Designing a nanobody against a bacterial DUF3892 protein

The target was a bacterial DUF3892 domain-containing protein: MADVQVTCINKPHRDSKHESITHLGGTTWRWPRQDVVDSINAKTNTFYTLVDGKRANVGVVDGPNGQYLRTYADGVWNDNLLALPECSA

The starting binder was a nanobody (VHH): EVQLQESGGGLVQAGGSLRLSCAASGRTSSIIIVGWFRQAPGKEREFVAEISWKTGSTYYADSVKGRFTISRDNAKNTVYLQMNSLKPEDTAVYYCAAETRLPGEYDYWGQGTQVTVSS

A model of the two together, with the target as the first chain:
Amino acid sequence: MADVQVTCINKPHRDSKHESITHLGGTTWRWPRQDVVDSINAKTNTFYTLVDGKRANVGVVDGPNGQYLRTYADGVWNDNLLALPECSA
Amino acid sequence: EVQLQESGGGLVQAGGSLRLSCAASGRTSSIIIVGWFRQAPGKEREFVAEISWKTGSTYYADSVKGRFTISRDNAKNTVYLQMNSLKPEDTAVYYCAAETRLPGEYDYWGQGTQVTVSS
């Protein structure tokens, strides 16, 4: 099990909501959202962001159109994933 | 639990093309990323290209961009590497590999297929 920093995302448009995130990644990796969701649910890895030096954990949210990801810190959901740059192609 | 088998290697003249195949079997539902790597004699193994198993998103090493194309046939559980405009420096054993558990770590590898590009 690894505790993995997420440093980038992919989404269709910069104004896209959390539900539209398609990939999460780091310096040497990029996974489709569903594989990150599956890893969290199976407890095989944990994922986090660092924004302004503050850690927030990536968690799974059940939405009307399926599961998606948001960050969570100190009992509160936040939008740190949407603040990340696009993963390089 | 995942098995990978490369094929399609061979001898080709510079400027020519080859298409490599990586056939996956076993627990293929666990595959997240498939990548191609290559290793020439006396050199370190280097990344060539990767594709997301479920989405088809691709990423290439700078040395092969514009010449190589990675693709996937979902029905056949097979990943392809189309290599065009081949150069003698592309001569290597080519391996396919899969990430199934840890981000950025390839945990299953094929046995390799030789590509030789003559001048």
């Amino acid at each position: 099990m690894a505790d993995v920093q997420v440093t980038c995302i992919n989404k269709p448009h910069r104004d896209s909501k959390h539900e539209s995130i398609t990939h999460l990644g780091g310096t040497t990796w990029r996974w489709p959202r569903q594989d990150v969701v599956d890893s969290i649910n199976a407890k095989t890895n944990t994922f986090y962001t660092l924004v302004d030096g503050k850690r927030a954990n990536v968690g799974v949210v059940d939405g009307p159109n399926g599961q998606y990801l948001r960050t969570y810190a100190d009992g509160v959901w936040n939008d740190n994933l949407l603040a990340l740059p696009e993963c390089s192609a | 639990e995942v098995q990978l088998q490369e094929s399609g290697g061979g001898l080709v003249q510079a400027g020519g093309s080859l298409r490599l195949s990586c056939a996956a079997s076993g627990r293929t539902s666990s595959i997240i990323i498939v990548g191609w790597f290559r290793q020439a004699p006396g050199k370190e193994r280097e990344f060539v290209a990767e594709i997301s198993w479920k989405t088809g998103s691709t990423y290439y090493a700078d040395s092969v961009k514009g010449r190589f194309t990675i693709s996937r046939d979902n029905a056949k559980n097979t990943v392809y590497l189309q290599m065009n405009s081949l150069k003698p420096e592309d001569t290597a054993v080519y391996y396919c590999a899969a990430e199934t558990r840890l981000p950025g770590e390839y945990d299953y590898w094929g046995q390799g297929t030789q590509v030789t590009v003559s001048s």

The site lay mainly on the target's strands, including V4, H23, W29 through P32, N45 and F47, with D35 and D38 on a helix. Residues are numbered sequentially along each chain, without an antibody numbering scheme. Every structure and effect described here was predicted, and none was measured.

In the starting nanobody's CDR1, I32 and I33 rested against target W31, and I32 also met target D35. In CDR2, S52 and T55 lay against target P32, K54 formed salt bridges with target D35 and D38, S57 hydrogen-bonded to target H23, and Y59 touched target A89. In CDR3, E99 hydrogen-bonded to target W31, R101 made a backbone hydrogen bond to target N45, and P103 sat among target V4, W29, W31 and F47. Each step made one replacement in the baseline, meaning the best binder so far.

Step 1. Per the model, S57D probably did not alter affinity for the target. Serine at this CDR2 position hydrogen-bonded to target H23, and so did aspartate. Both offer an oxygen to the histidine ring, and the added negative charge brought no evident benefit. The baseline kept S57.

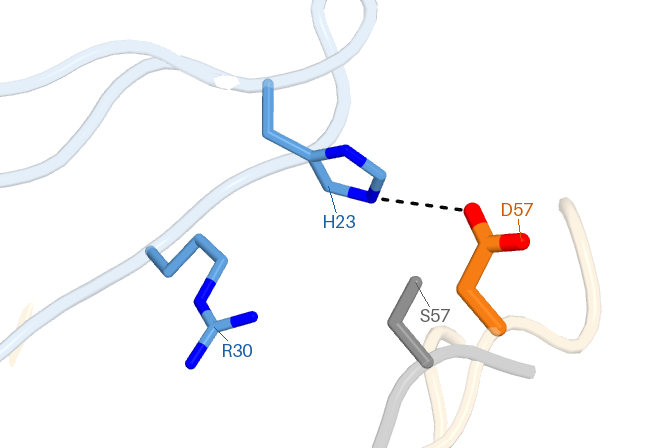
S57D is shown with the old side chain in gray, the new one in orange, and target H23 and R30 in blue. Here and below, any dashes link polar atoms that lie close in one sampled model; only those that persist from model to model count as bonds in the text.

Step 2. The predicted grip of the R101Q variant on the target neither tightened nor loosened. The backbone hydrogen bond from this CDR3 position to target N45 survived the loss of arginine's charge, as a main-chain interaction often can. R101 stayed.

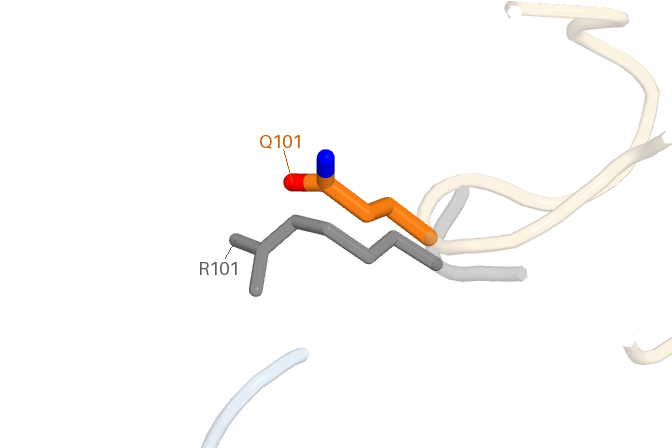
R101Q is shown with no target residue near enough to be drawn.

Step 3. If I had to sum up the prediction for L102T in a word, it would be better. Leucine in CDR3 only grazed target A2, W31 and N45, and threonine did the same, so the contacts did not explain the gain. A smaller, polar, beta-branched residue may have suited the loop's shape or its exposure to water. T102 entered the baseline.

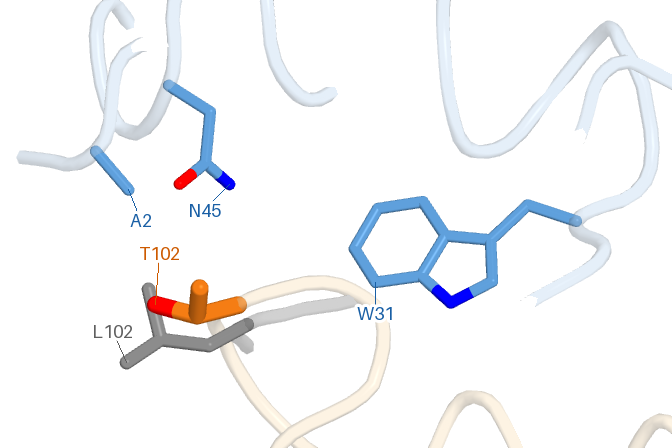
L102T is shown beside target A2, W31 and N45.

Step 4. According to the model, R101Y probably left affinity where it was. Tyrosine kept the backbone bond to target N45 and leaned on target T44, while binder T58 gained a backbone hydrogen bond to target R30. Extra contacts did not add up to a better design, and R101 was retained.

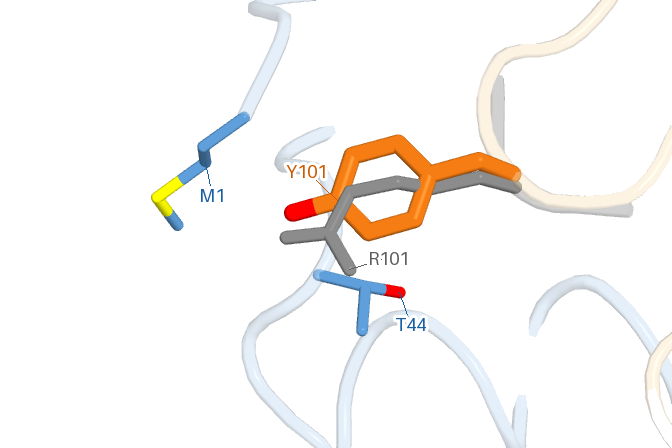
R101Y is shown with target M1 and T44.

Step 5. With I33V, the modelled hold on the target was about the same. Isoleucine in CDR1 had pressed against target W31, whereas valine, one carbon smaller, only brushed target R30 and W31. Elsewhere, binder S57 settled against target H23 and binder Y59 against target S88, which may have offset the loss. The baseline kept I33.

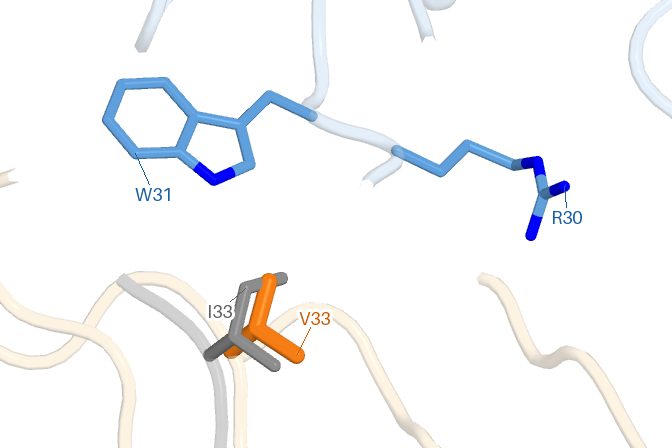
I33V is shown next to target R30 and W31.

Step 6. Put briefly, P103M was predicted to be far worse. Proline in CDR3 had nestled among target V4, W29, W31 and F47, but with methionine the binder could not be placed reliably. Proline's ring stacks well against aromatic faces and stiffens the backbone, and a flexible chain presumably replaced neither function. P103 stayed.

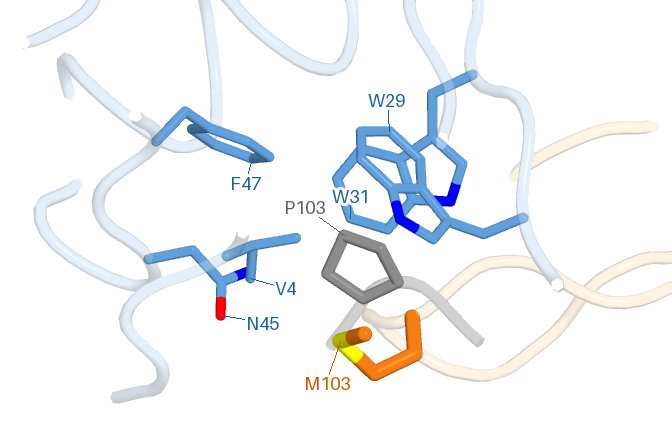
P103M is shown among target V4, W29, W31, N45 and F47.

Step 7. Per the model, Y59E probably lowered affinity for the target. In the current baseline, this CDR2 tyrosine lay against target R30 and hydrogen-bonded to it. Glutamate made only glancing contact with target R30 and A89. Although its charge complemented the arginine, no salt bridge appeared, and the lost packing was a likely cost. Y59 was kept.

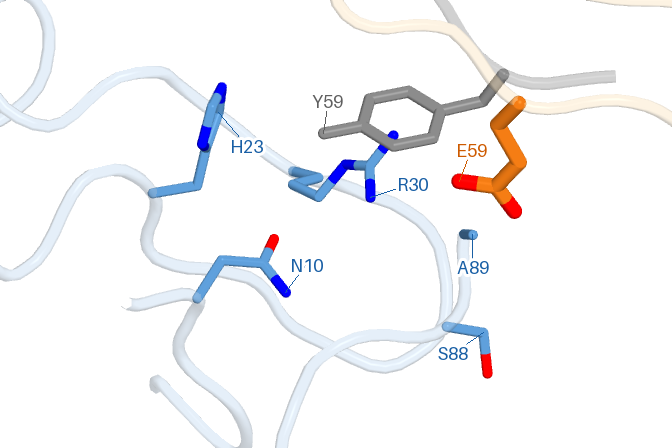
Y59E is shown with target N10, H23, R30, S88 and A89.

Step 8. The computed grip of the P103V variant loosened greatly. Proline's contacts with target V4, W29, W31 and F47 gave way to a complex with no dependable arrangement. Valine is nonpolar and close to proline in size, which suggested that the ring's shape or its restraint on the backbone mattered beyond hydrophobicity. The baseline was unchanged.

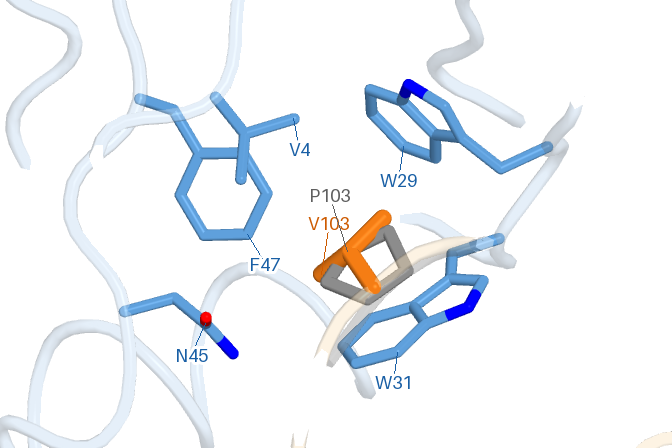
P103V is shown amid target V4, W29, W31, N45 and F47.

Step 9. My short summary of the prediction for P103Y would be much worse. An aromatic side chain can in principle pair with target W29, W31 and F47, but the model found no convincing way to seat this variant. Tyrosine may have been too bulky for the space proline filled, and it also lacked proline's backbone constraint. P103 remained.

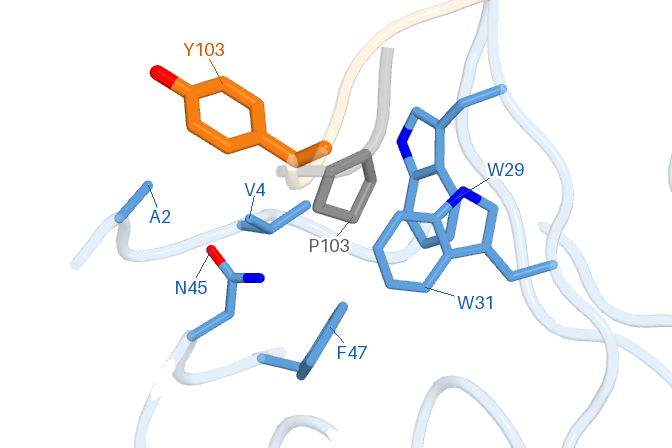
P103Y is shown with target A2, V4, W29, W31, N45 and F47.

Step 10. By the model's account, G104I probably lowered affinity sharply. Glycine in CDR3 had only skimmed target T28 and W29, yet with isoleucine the binder's position became uncertain. Glycine needs little room and allows backbone angles that branched residues resist, and either property could have mattered beside binder P103. G104 was retained.

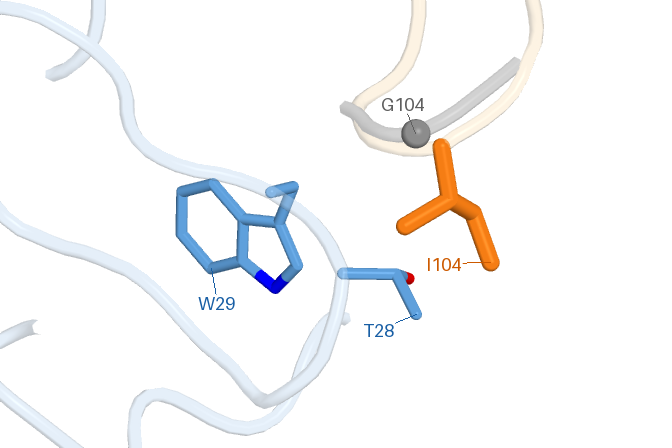
G104I is shown beside target T28 and W29.

Step 11. The Y59F variant was predicted to grip the target neither more nor less tightly. Removing the hydroxyl removed the hydrogen bond to target R30, but the ring still lay against that arginine and also met target A89. Packing therefore seemed to count for more here than the hydrogen bond. The baseline kept tyrosine.

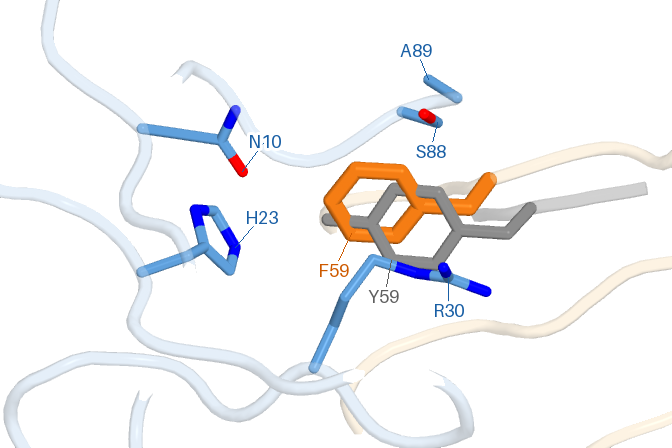
Y59F is shown near target N10, H23, R30, S88 and A89.

Step 12. In a word, the computed effect of R101T was neutral. Even the short threonine preserved the backbone bond to target N45. Arginine, glutamine, tyrosine and threonine had now all fared alike, consistent with a position that worked through its main chain. R101 stayed.

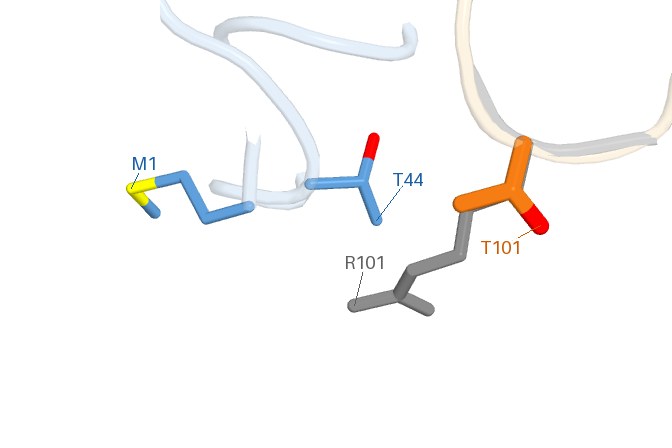
R101T is shown alongside target M1 and T44.

Step 13. Per the model, I32L probably caused a large drop in affinity. Isoleucine in CDR1 had fitted against target W31 and D35, whereas the leucine variant yielded no trustworthy complex. The two side chains are isomers that branch at different carbons, so the result pointed to a need for a particular shape. I32 was kept.

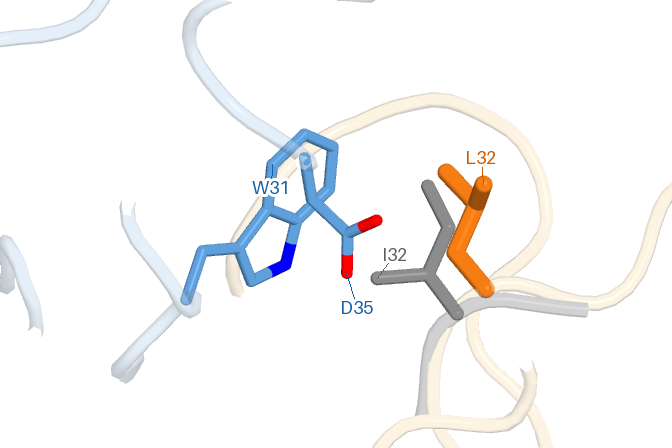
I32L is shown with target W31 and D35.

Step 14. The expected grip of the T55N variant held about steady. Threonine in CDR2 rested on target P32, and asparagine did likewise. Exchanging one small polar side chain for another apparently made little difference against the nonpolar proline ring. The replacement was not carried forward.

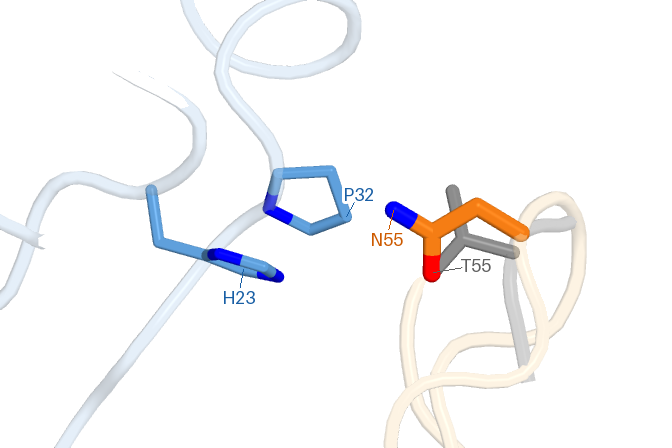
T55N is shown beside target H23 and P32.

Step 15. If one word had to cover the prediction for E99Q, it would be better. Both glutamate and glutamine at this CDR3 position hydrogen-bonded to target W31. A neutral amide costs less to withdraw from water than a carboxylate, so glutamine may have made the same bond more cheaply. Q99 joined T102 in the baseline.

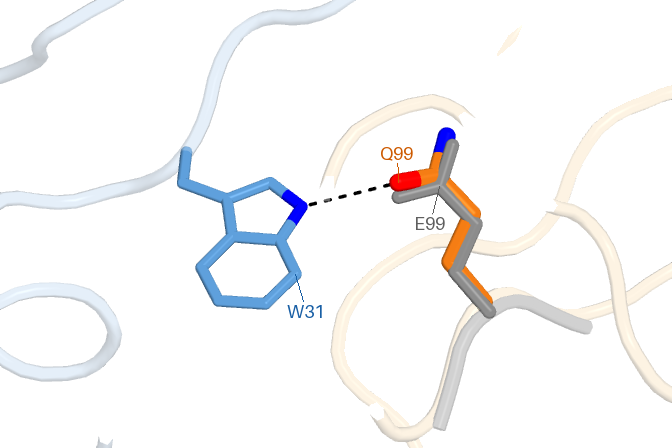
E99Q is shown next to target W31.

Step 16. According to the model, T55V probably boosted affinity for the target. Contact with target P32 was present before and after. Valine has nearly the shape of threonine, with a methyl in place of the hydroxyl, and it plausibly matched the nonpolar ring better than either threonine or asparagine had. V55 was carried forward.

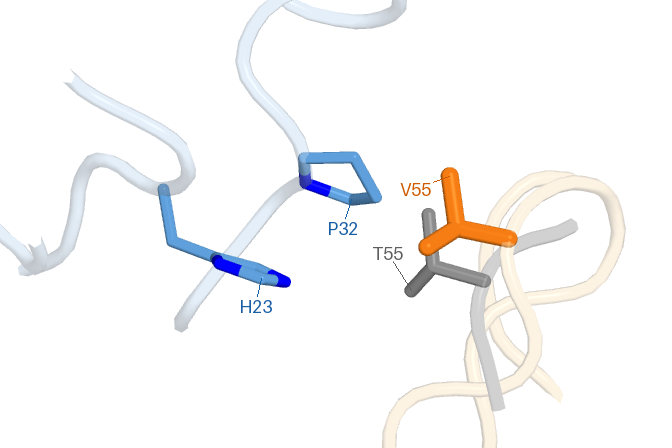
T55V is shown with target H23 and P32.

Step 17. The modelled grip of the I33T variant loosened. Isoleucine's packing against target W31 dwindled to light contact with target R30 and W31. Valine had retreated similarly on an earlier baseline without a penalty, so threonine's polarity, or the absence of compensating contacts elsewhere, may have made the difference. I33 stayed.

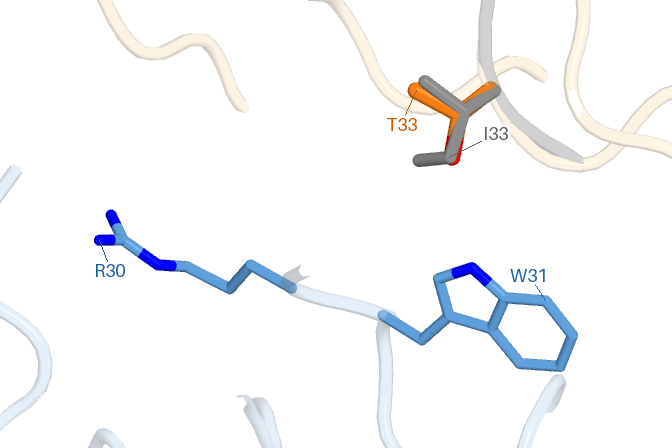
I33T is shown near target R30 and W31.

Step 18. Tried again on the current baseline, P103M could be summed up as far worse in the prediction. Proline had still been seated among target V4, W29, W31 and F47, and methionine again left the binder without a reliable placement. The gains at binder positions 99 and 55 had not made proline dispensable, and it was kept.

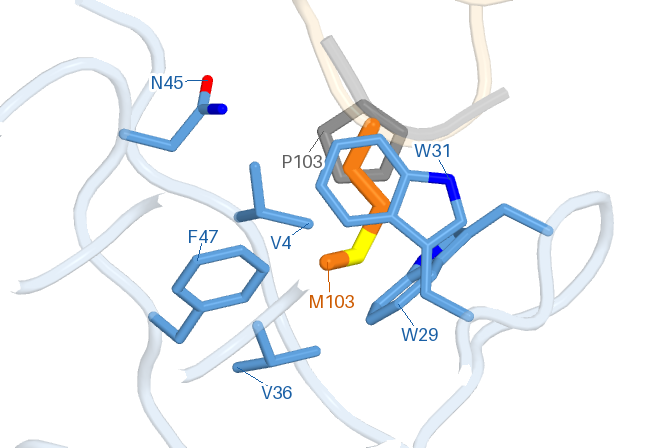
P103M is laid onto the earlier design's pose, with target V4, W29, W31, V36, N45 and F47.

Step 19. Per the model, Y59L probably made no real difference to affinity. Leucine gave up tyrosine's hydrogen bond but lay against target R30 and A89, and binder T58 gained a backbone hydrogen bond to target R30. Taken with phenylalanine and glutamate, this suggested that the position needed nonpolar bulk, though not necessarily a ring. Y59 remained.

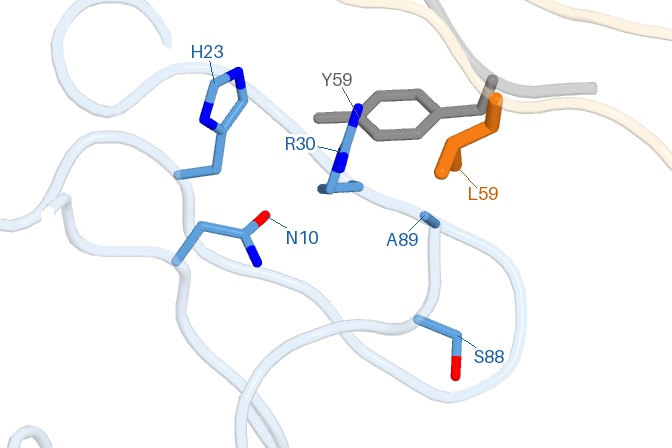
Y59L is shown among target N10, H23, R30, S88 and A89.

The best design overall was L102T+E99Q+T55V: EVQLQESGGGLVQAGGSLRLSCAASGRTSSIIIVGWFRQAPGKEREFVAEISWKVGSTYYADSVKGRFTISRDNAKNTVYLQMNSLKPEDTAVYYCAAQTRTPGEYDYWGQGTQVTVSS

It was predicted to be far better than the start, and its interface was modelled with confidence. Most starting contacts persisted, with binder Y59 now engaging target R30 and framework K65 of the binder hydrogen-bonding to the backbone of target A89. None of the retained replacements changed which target residues its position touched.

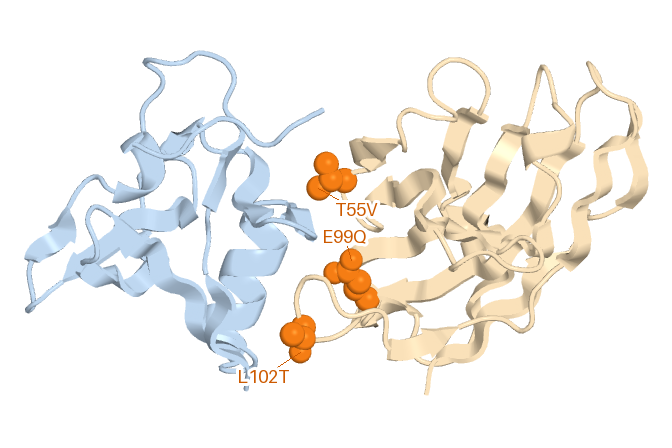
The final complex is shown with the target in pale blue, the binder in pale orange, and the side chains of L102T+E99Q+T55V as orange spheres.

The predictions favored a binder closely fitted around target W31 and its nonpolar neighbors. That meant proline at binder position 103, glycine at 104 and isoleucine at 32, supported by a nonpolar residue at 33. They also favored a neutral hydrogen-bonding glutamine at 99, valine at 55 against target P32, and threonine over leucine at 102. Binder position 59 did equally well with tyrosine, phenylalanine or leucine against target R30, position 57 accepted serine or aspartate opposite target H23, and position 101 tolerated every side chain tried. Binder S52 and the salt-bridging K54 kept their contacts but were never varied, so their importance went untested.

The changes to avoid in the binder, on these predictions, were replacing P103, putting a bulky branched residue at 104, shifting the branch point at 32, and trading packing for a smaller polar or charged side chain at 33 or 59.